# A minibinder against NodS, mutation by mutation

Target, nodulation protein S (NodS) from Paracoccus sulfuroxidans: MTYRANPDPWNYLASAYEADKYRATIAALPQHQFRSCLEIGCSIGVLTEMLSTRADHVTGVDLSEEALSSARSRLSAVARVQLHGLTIPAQWPQGRWDLVVLSEVAYYLSADEIASLSTRIAESTYPKAWCLLVNWTGETQTIWHGPDAARALIDGLCELRQISHLERIQHPQFVIDLVALS

Starting design, a minibinder: SESYRRVRELLREARTNPEATLDDKEELLGEAFEEFEKLPEEEQQRVPGRIAMSYQLYQARKARAAQ

Folding the sequences together gives this model.
């Protein structure tokens, strides 16, 4: 956590939400070790660090260089993590993934961007791969209700790849969607 | 402010209107951020983080289109 912030009551509540969300996110993954994980919207690298124990390699991308500066500091001692400043889906990292994670990202995207993202994921994942989406269920103040943005992305994936597993896990303040591609 | 309320209204319409097509959502998004740009800079800096992030992405999209 940064020392420059003077926390207020809402920051305390937001921190508890984030901790619960990340724990549930990791718990939702299949139990095996992933080969290569892409985290879209990695921010300051908290979930990224957790994913690094579940995947041999983690690539995190975010459009915010300020957030990435924090992430690089946090992850400086963590092997096999790569971080890139990219604006997804227009820009896309090189590599192939058997796990793609989007936590609190989908509802920021336009409808066209959701469609493009489906294509990027479908084309860059291994034949057997997982996609995990995590979205707040409250007011996003975007064009999407969070779970609906996730559904739109999943619908796009279904048009491009076979879906061998699809599960929605409901939590009080967020929803996790786990998708297996084949 | 009136412009801020209109931003929220446009975004809500895109989100809640069951008859909004993908094209409708794109149009509403563009309209919302045209209204956002009318806000005083001080007010733009005070909007909720989710709106600020959405606007940052909108700006990136416009920059690419201009090339």
């Amino acid at each position: 956590m940064t020392y420059r912030a003077n926390p207020d009551p809402w920051n305390y509540l937001a921190s508890a939400y984030e901790a619960d969300k990340y724990r549930a996110t990791i718990a939702a993954l299949p139990q095996h070790q992933f080969r290569s994980c892409l985290e879209i919207g990695c921010s300051i690298g908290v979930l990224t660090e957790m994913l690094s124990t579940r995947a041999d390699h983690v690539t995190g991308v975010d459009l915010s260089e300020e957030a990435l500066s924090s992430a690089r500091s946090r992850l400086s001692a963590v092997a096999r993590v790569q971080l890139h400043g990219l604006t997804i889906p227009a820009q896309w990292p090189q590599g192939r993934w058997d796990l793609v994670v989007l936590s609190e990202v989908a509802y920021y995207l336009s409808a066209d961007e959701i469609a493009s993202l489906s294509t990027r994921i479908a084309e860059s994942t291994y034949p057997k791969a997982w996609c995990l989406l995590v979205n707040w269920t409250g007011e996003t103040q975007t064009i999407w209700h969070g779970p609906d943005a996730a559904r739109a992305l999943i619908d796009g994936l279904c048009e491009l790849r076979q879906i061998s597993h699809l599960e929605r896990i409901q939590h009080p303040q967020f929803v996790i969607d786990l998708v297996a591609l084949s | 402010s009136e412009s801020y309320r209109r931003v929220r209204e446009l975004l809500r319409e895109a989100r809640t209107n069951p008859e909004a097509t993908l094209d409708d959502k794109e149009e509403l998004l563009g309209e919302a951020f045209e209204e956002f740009e009318k806000l005083p800079e001080e007010e733009q800096q005070r909007v909720p983080g989710r709106i600020a992030m959405s606007y940052q992405l909108y700006q990136a999209r416009k920059a690419r289109a201009a090339q």

Every structure and every outcome below was computed by a model, and none has been tested in the laboratory.

## 1. Q56K

The first parent was the starting design, and this mutation exchanged Gln56 on the binder's helix 4 for lysine. It is predicted to be tolerated, with no clear change in binding, so the parent stayed as it was. Gln56 had rested on the target's Leu63. Lys56 kept that contact and added a hydrogen bond to the target's Ser64, but binder residues Leu11 and Arg15 lost contacts with the target's Thr142 and Ile143. The gain and the losses may have roughly cancelled.

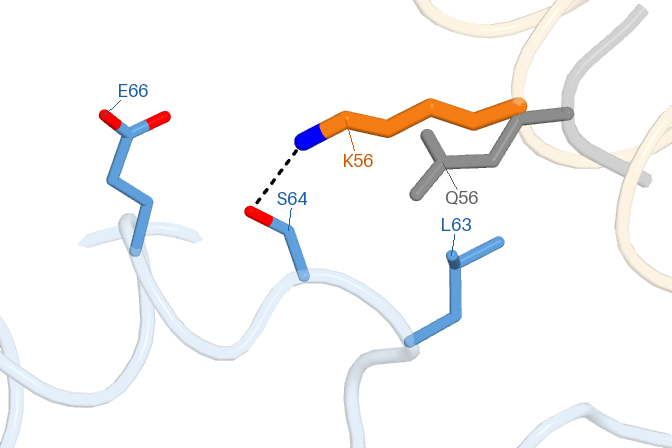
Q56K, with the old side chain in gray, the new one in orange and target residues Leu63, Ser64 and Glu66 in blue. Dashes in these pictures mark polar contacts in a single prediction; the text goes by what most predictions agree on, which may be fewer bonds.

## 2. R64E

Near the end of helix 4, Arg64 of the binder became glutamate, which reverses the charge. The variant is predicted to bind worse than the parent, and it was dropped. In the parent, Arg64 lay against the target's Ala90. The model gave no dependable placement for Glu64, so the contacts cannot explain the decline.

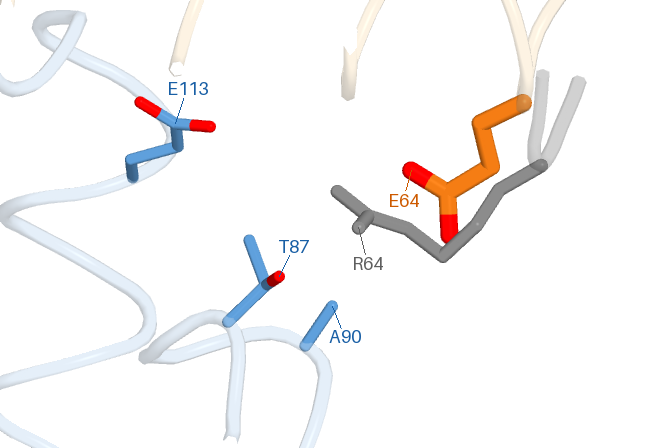
R64E, shown with target residues Thr87, Ala90 and Glu113.

## 3. S54N

This variant put asparagine in place of Ser54, in the middle of the binder's helix 4. The mutation is predicted to be damaging, and the starting design remained the parent. Ser54 had only grazed the target's Tyr108 and Thr142, and the position of Asn54 could not be modelled reliably. Asparagine is also polar but larger, so a shortage of room is a possible reason, though an unproven one.

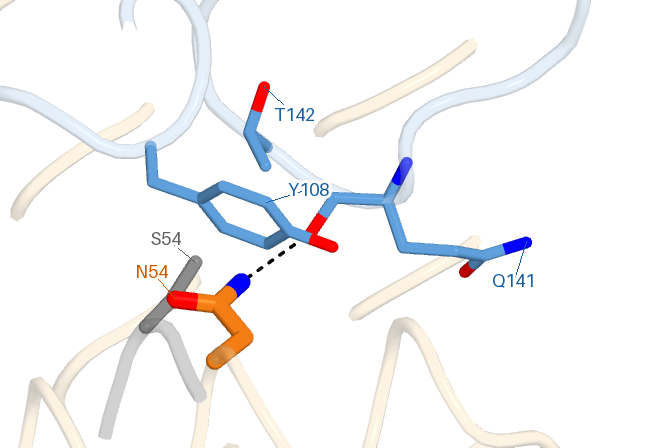
S54N, shown with target residues Tyr108, Gln141 and Thr142.

## 4. A60I

Ala60, also on helix 4 of the binder, was replaced by the much bulkier isoleucine. The variant is predicted to bind far worse, and the parent did not change. Ala60 had made only light contact with the target's Thr87, and no trustworthy pose emerged for Ile60. The added bulk probably did not fit where the small alanine had sat.

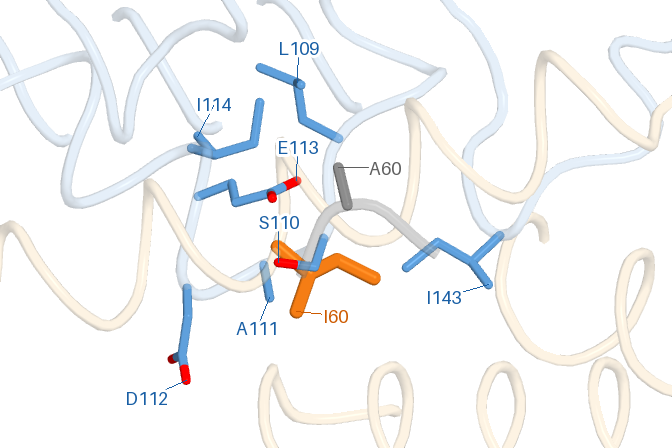
A60I, laid onto the earlier design's pose, with target residues Leu109 to Ile114 and Ile143.

## 5. L29A

On helix 2 of the binder, Leu29 was cut back to alanine. The mutation is predicted to be tolerated, with binding about level with the parent, and it was not carried forward. Leu29 had covered the target's Ser110 and Ile143, whereas Ala29 just brushed Ile143. The binder's Lys25 moved from the target's Trp144 to Ile143, which may have made up for some of the lost leucine surface.

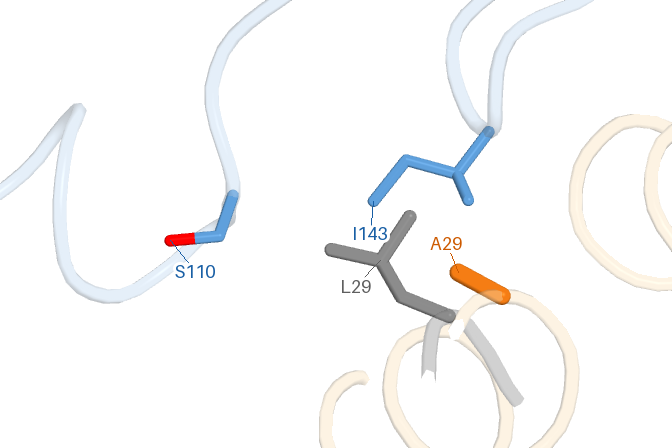
L29A, shown with target residues Ser110 and Ile143.

## 6. L57A

Here Leu57, on helix 4 of the binder, was trimmed to alanine. The variant is predicted to bind worse, so the starting design was still the parent. Leu57 had sat against the target's Leu63 and Tyr108. No reliable pose was found for Ala57, but such a small side chain would be expected to leave much of that greasy contact unfilled.

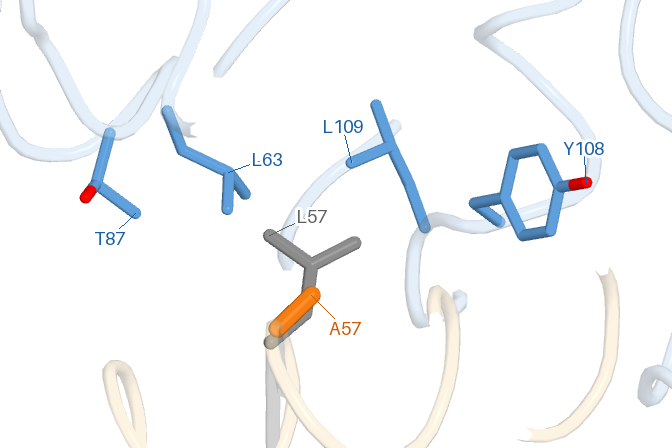
L57A, shown with target residues Leu63, Thr87, Tyr108 and Leu109.

## 7. Q56K/L57Y

Two neighbours on the binder's helix 4 changed together: Gln56 to lysine and Leu57 to tyrosine. The pair is predicted to be strongly advantageous, and this variant became the new parent. Tyr57 kept the contacts of Leu57 with the target's Leu63 and Tyr108 and reached Leu109 as well, while Lys56 made only slight contact with Leu63 and Ser64. Binder residues Ser54 and Arg61 also gained contacts, with Tyr108 and Ser110. Q56K alone had made no clear difference, which points towards the larger, aromatic Tyr57, but L57Y was never tried alone and the two may work jointly.

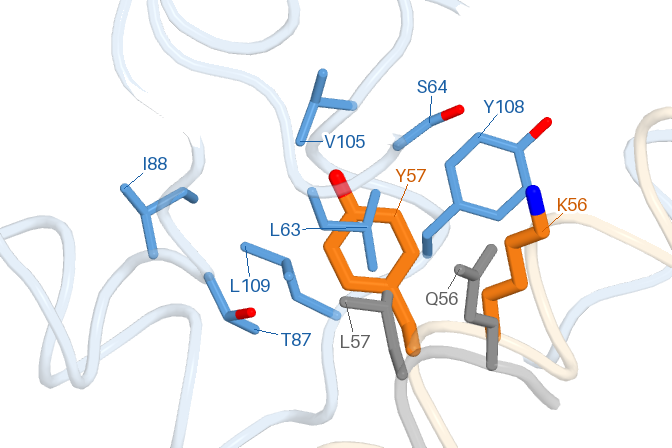
Q56K/L57Y, shown with target residues including Leu63, Ser64, Tyr108 and Leu109.

## 8. L29A

The change of Leu29 to alanine on helix 2 was made again, now beside Lys56 and Tyr57. This time it is predicted to be strongly advantageous, and the variant replaced the parent. Leu29 had rested on the target's Ile143, and Ala29 hardly met it. Elsewhere, the binder's Arg61 gained a side-chain hydrogen bond to the backbone of the target's Tyr108. The smaller residue may have let the helices settle better, but the contacts do not show why the benefit appeared only in this background.

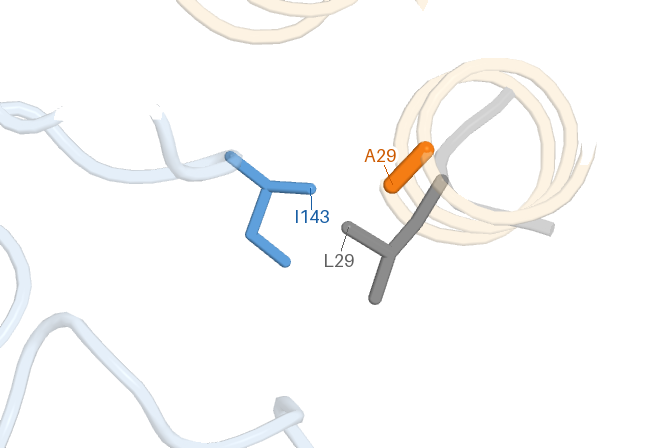
L29A in the newer background, shown with target residue Ile143.

## 9. R50W

At the start of helix 4, the binder's Arg50 became tryptophan. The mutation is predicted to be severely damaging, and the parent was kept. Arg50 had made a hydrogen bond to the target's Tyr107 and lain against Trp136 and Thr140. Trp50 held on to those last two and added Gln141, but the bond to Tyr107 was gone. Losing a charged, hydrogen-bonding side chain probably cost more than the extra aromatic surface returned.

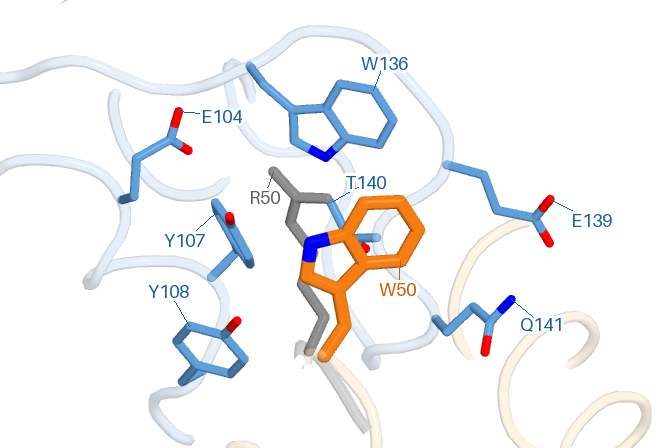
R50W, shown with target residues including Tyr107, Trp136, Thr140 and Gln141.

## 10. R64I

Arg64 on helix 4 of the binder was changed to the uncharged, greasy isoleucine. The variant is predicted to bind about as well as the parent, which stayed in place. In this parent Arg64 touched the target's Ala90 and formed a salt bridge with Glu113. Ile64 kept only the contact with Ala90, while the binder's Lys56 and Tyr57 picked up Leu63 and Val105. The salt bridge at this position therefore appears dispensable in this background.

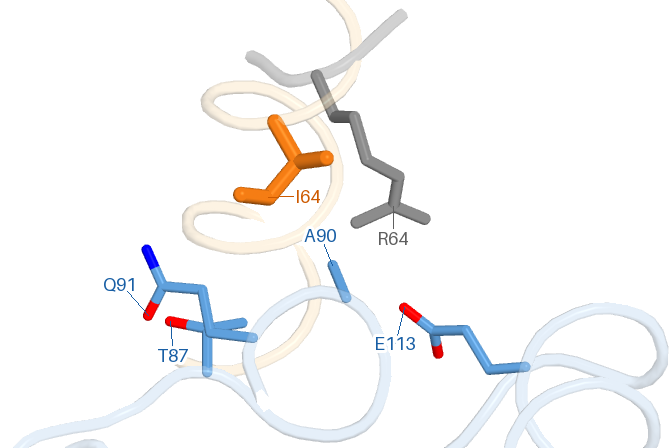
R64I, shown with target residues Thr87, Ala90, Gln91 and Glu113.

## 11. Y57R

Tyr57, which had come in with Lys56, was exchanged for arginine. The mutation is predicted to be severely damaging, and the parent kept its tyrosine. Arg57 still lay against the target's Leu63, Tyr108 and Leu109 and even gained a hydrogen bond to the backbone of Ile88. The number of contacts thus does not account for the loss. A charged side chain is probably a poorer partner than an aromatic one for this largely greasy patch.

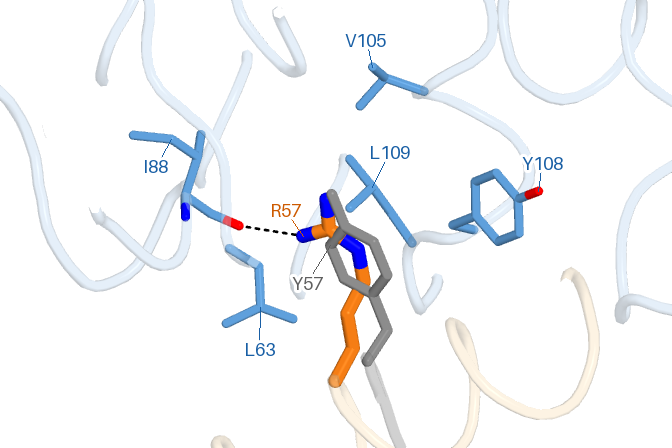
Y57R, shown with target residues Leu63, Ile88, Val105, Tyr108 and Leu109.

## 12. L11Q

On the binder's helix 1, Leu11 was replaced by glutamine, which is similar in length but polar. The variant is predicted to bind far worse, and it was set aside. Leu11 had rested on the target's Gln141, which Gln11 scarcely met. The binder's Ser54 also lost its hydrogen bond to the backbone of Gln141. Weaker contact around this one target residue is a likely part of the cause.

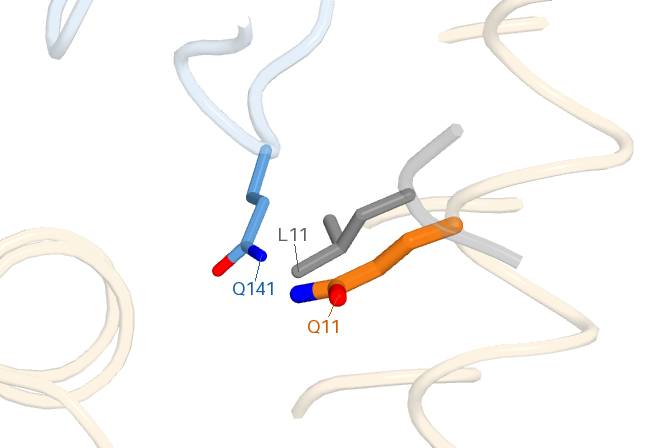
L11Q, shown with target residue Gln141.

## 13. R61Y

Arg61, on helix 4 of the binder, became tyrosine. The mutation is predicted to be severely damaging, so the parent was unchanged. Arg61 had formed a salt bridge with the target's Glu113 and a hydrogen bond to the backbone of Tyr108, besides touching Ser110. Tyr61 still met Ser110 and Glu113 but had neither polar link. An uncharged ring cannot replace a positive charge facing Glu113, which probably explains much of the loss.

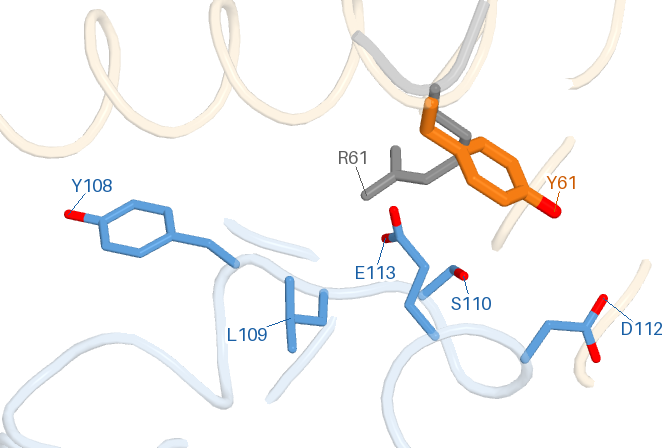
R61Y, shown with target residues Tyr108, Leu109, Ser110, Asp112 and Glu113.

## 14. L11I

This variant returned to Leu11 on helix 1 and swapped it for isoleucine, an equally greasy residue of a different shape. It is predicted to bind far worse, and Leu11 was retained. Ile11 touched the target's Gln141 and also Thr142, so its own contacts had grown. As with L11Q, however, the binder's Ser54 lost its hydrogen bond to the backbone of Gln141. The shape of leucine, and not just its greasiness, seems to matter here.

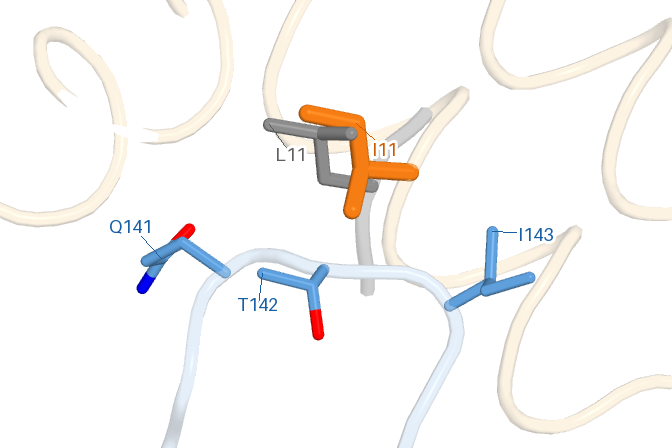
L11I, shown with target residues Gln141, Thr142 and Ile143.

## 15. R64E

The charge reversal at position 64 of the binder was repeated in the newer parent. It is now predicted to be tolerated, leaving binding about the same, and the parent stood. Glu64 stayed against the target's Ala90 but gave up the salt bridge with Glu113. Two like charges near each other would normally be unfavorable, yet no clear penalty appeared. The contacts do not settle why the starting design had been more sensitive.

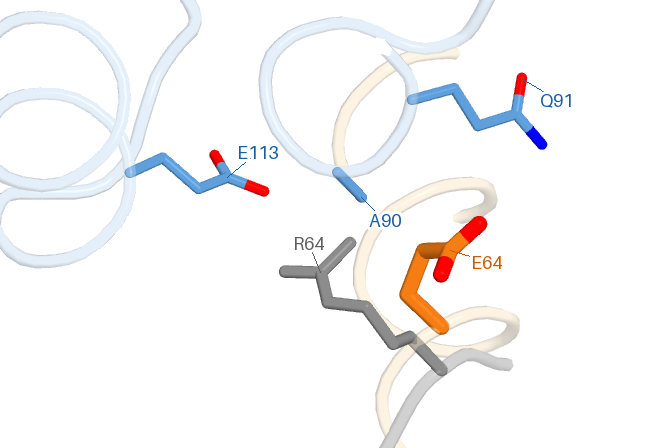
R64E in the newer background, shown with target residues Ala90, Gln91 and Glu113.

## 16. E26G

Glu26, on helix 2 of the binder, was reduced to glycine. The mutation is predicted to be severely damaging, and the glutamate was kept. Glu26 had rested on the target's Ser110 and Ile143 and hydrogen-bonded to the backbone of Ala111. Gly26 held no lasting contact with the target, as expected for a residue with no side chain to offer.

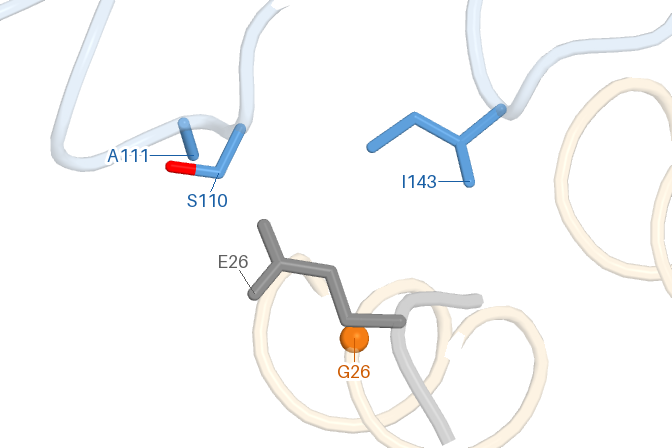
E26G, shown with target residues Ser110, Ala111 and Ile143.

## 17. R61H

Arg61 on helix 4 was tested again, this time as histidine. The variant is predicted to bind far worse, and the parent held its place. His61 made a hydrogen bond to the target's Glu113, but the salt bridge, the link to the backbone of Tyr108 and the contact with Ser110 all disappeared. Histidine is shorter than arginine and often uncharged, so it probably could not serve all these partners at once.

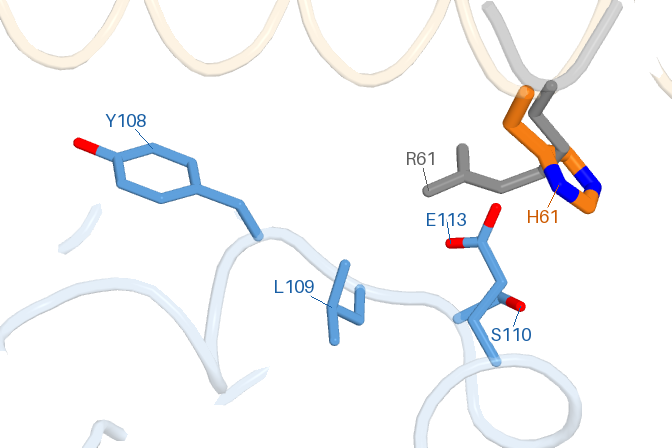
R61H, shown with target residues Tyr108, Leu109, Ser110 and Glu113.

## 18. I51M

Ile51, near the start of the binder's helix 4, was changed to methionine. The mutation is predicted to be advantageous, by a clear but not large margin, and this variant became the parent. Both side chains lay against the target's Gln141. Elsewhere, the binder's Arg15 gained a hydrogen bond to the backbone of Thr142 and Lys56 met Leu63, while Arg50 lost Thr140. These mixed shifts do not firmly explain the gain.

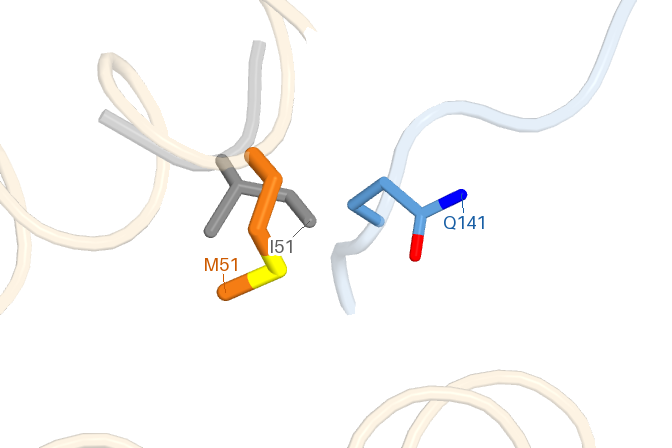
I51M, shown with target residue Gln141.

## The final design

The best design overall was this last parent, which carries L29A, I51M, Q56K and L57Y. It is predicted to bind far better than the starting design.

Final design: SESYRRVRELLREARTNPEATLDDKEELAGEAFEEFEKLPEEEQQRVPGRMAMSYKYYQARKARAAQ

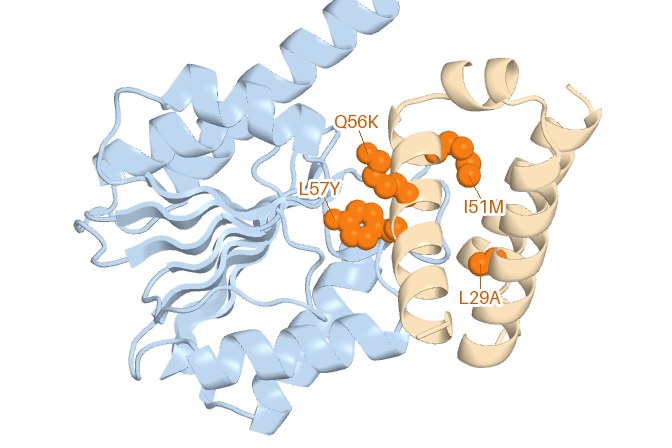
The whole final complex, with the target in pale blue, the binder in pale orange and the side chains that differ from the start as orange spheres.

## What this target wants from a binder

The predictions favor a binder whose helix 4 carries much of the interface. Position 57 calls for a large aromatic side chain against the target's Leu63, Tyr108 and Leu109; tyrosine did best, though it arrived together with Lys56, while alanine and arginine were damaging. Position 61 needs arginine for Glu113 and the backbone of Tyr108, since neither tyrosine nor histidine was an adequate substitute. Arginine is also favored at position 50, near Tyr107, over the one alternative tried, tryptophan.

On helix 1, position 11 favors leucine itself beside Gln141: both a polar and a differently shaped greasy replacement failed in the model. On helix 2, position 26 favors glutamate, which reaches the backbone of Ala111, over glycine. Alanine suits position 29, but its benefit appeared only once Lys56 and Tyr57 were present. Methionine is modestly preferred to isoleucine at position 51, for reasons that remain unclear.

Position 64 is more forgiving: isoleucine and glutamate were tolerated in the improved background, although glutamate was damaging in the starting design. The predictions advise against adding bulk at positions 54 and 60, where each larger residue was tried once, in the starting design only. More broadly, added contacts did not guarantee better predicted binding; the kind of side chain mattered as well.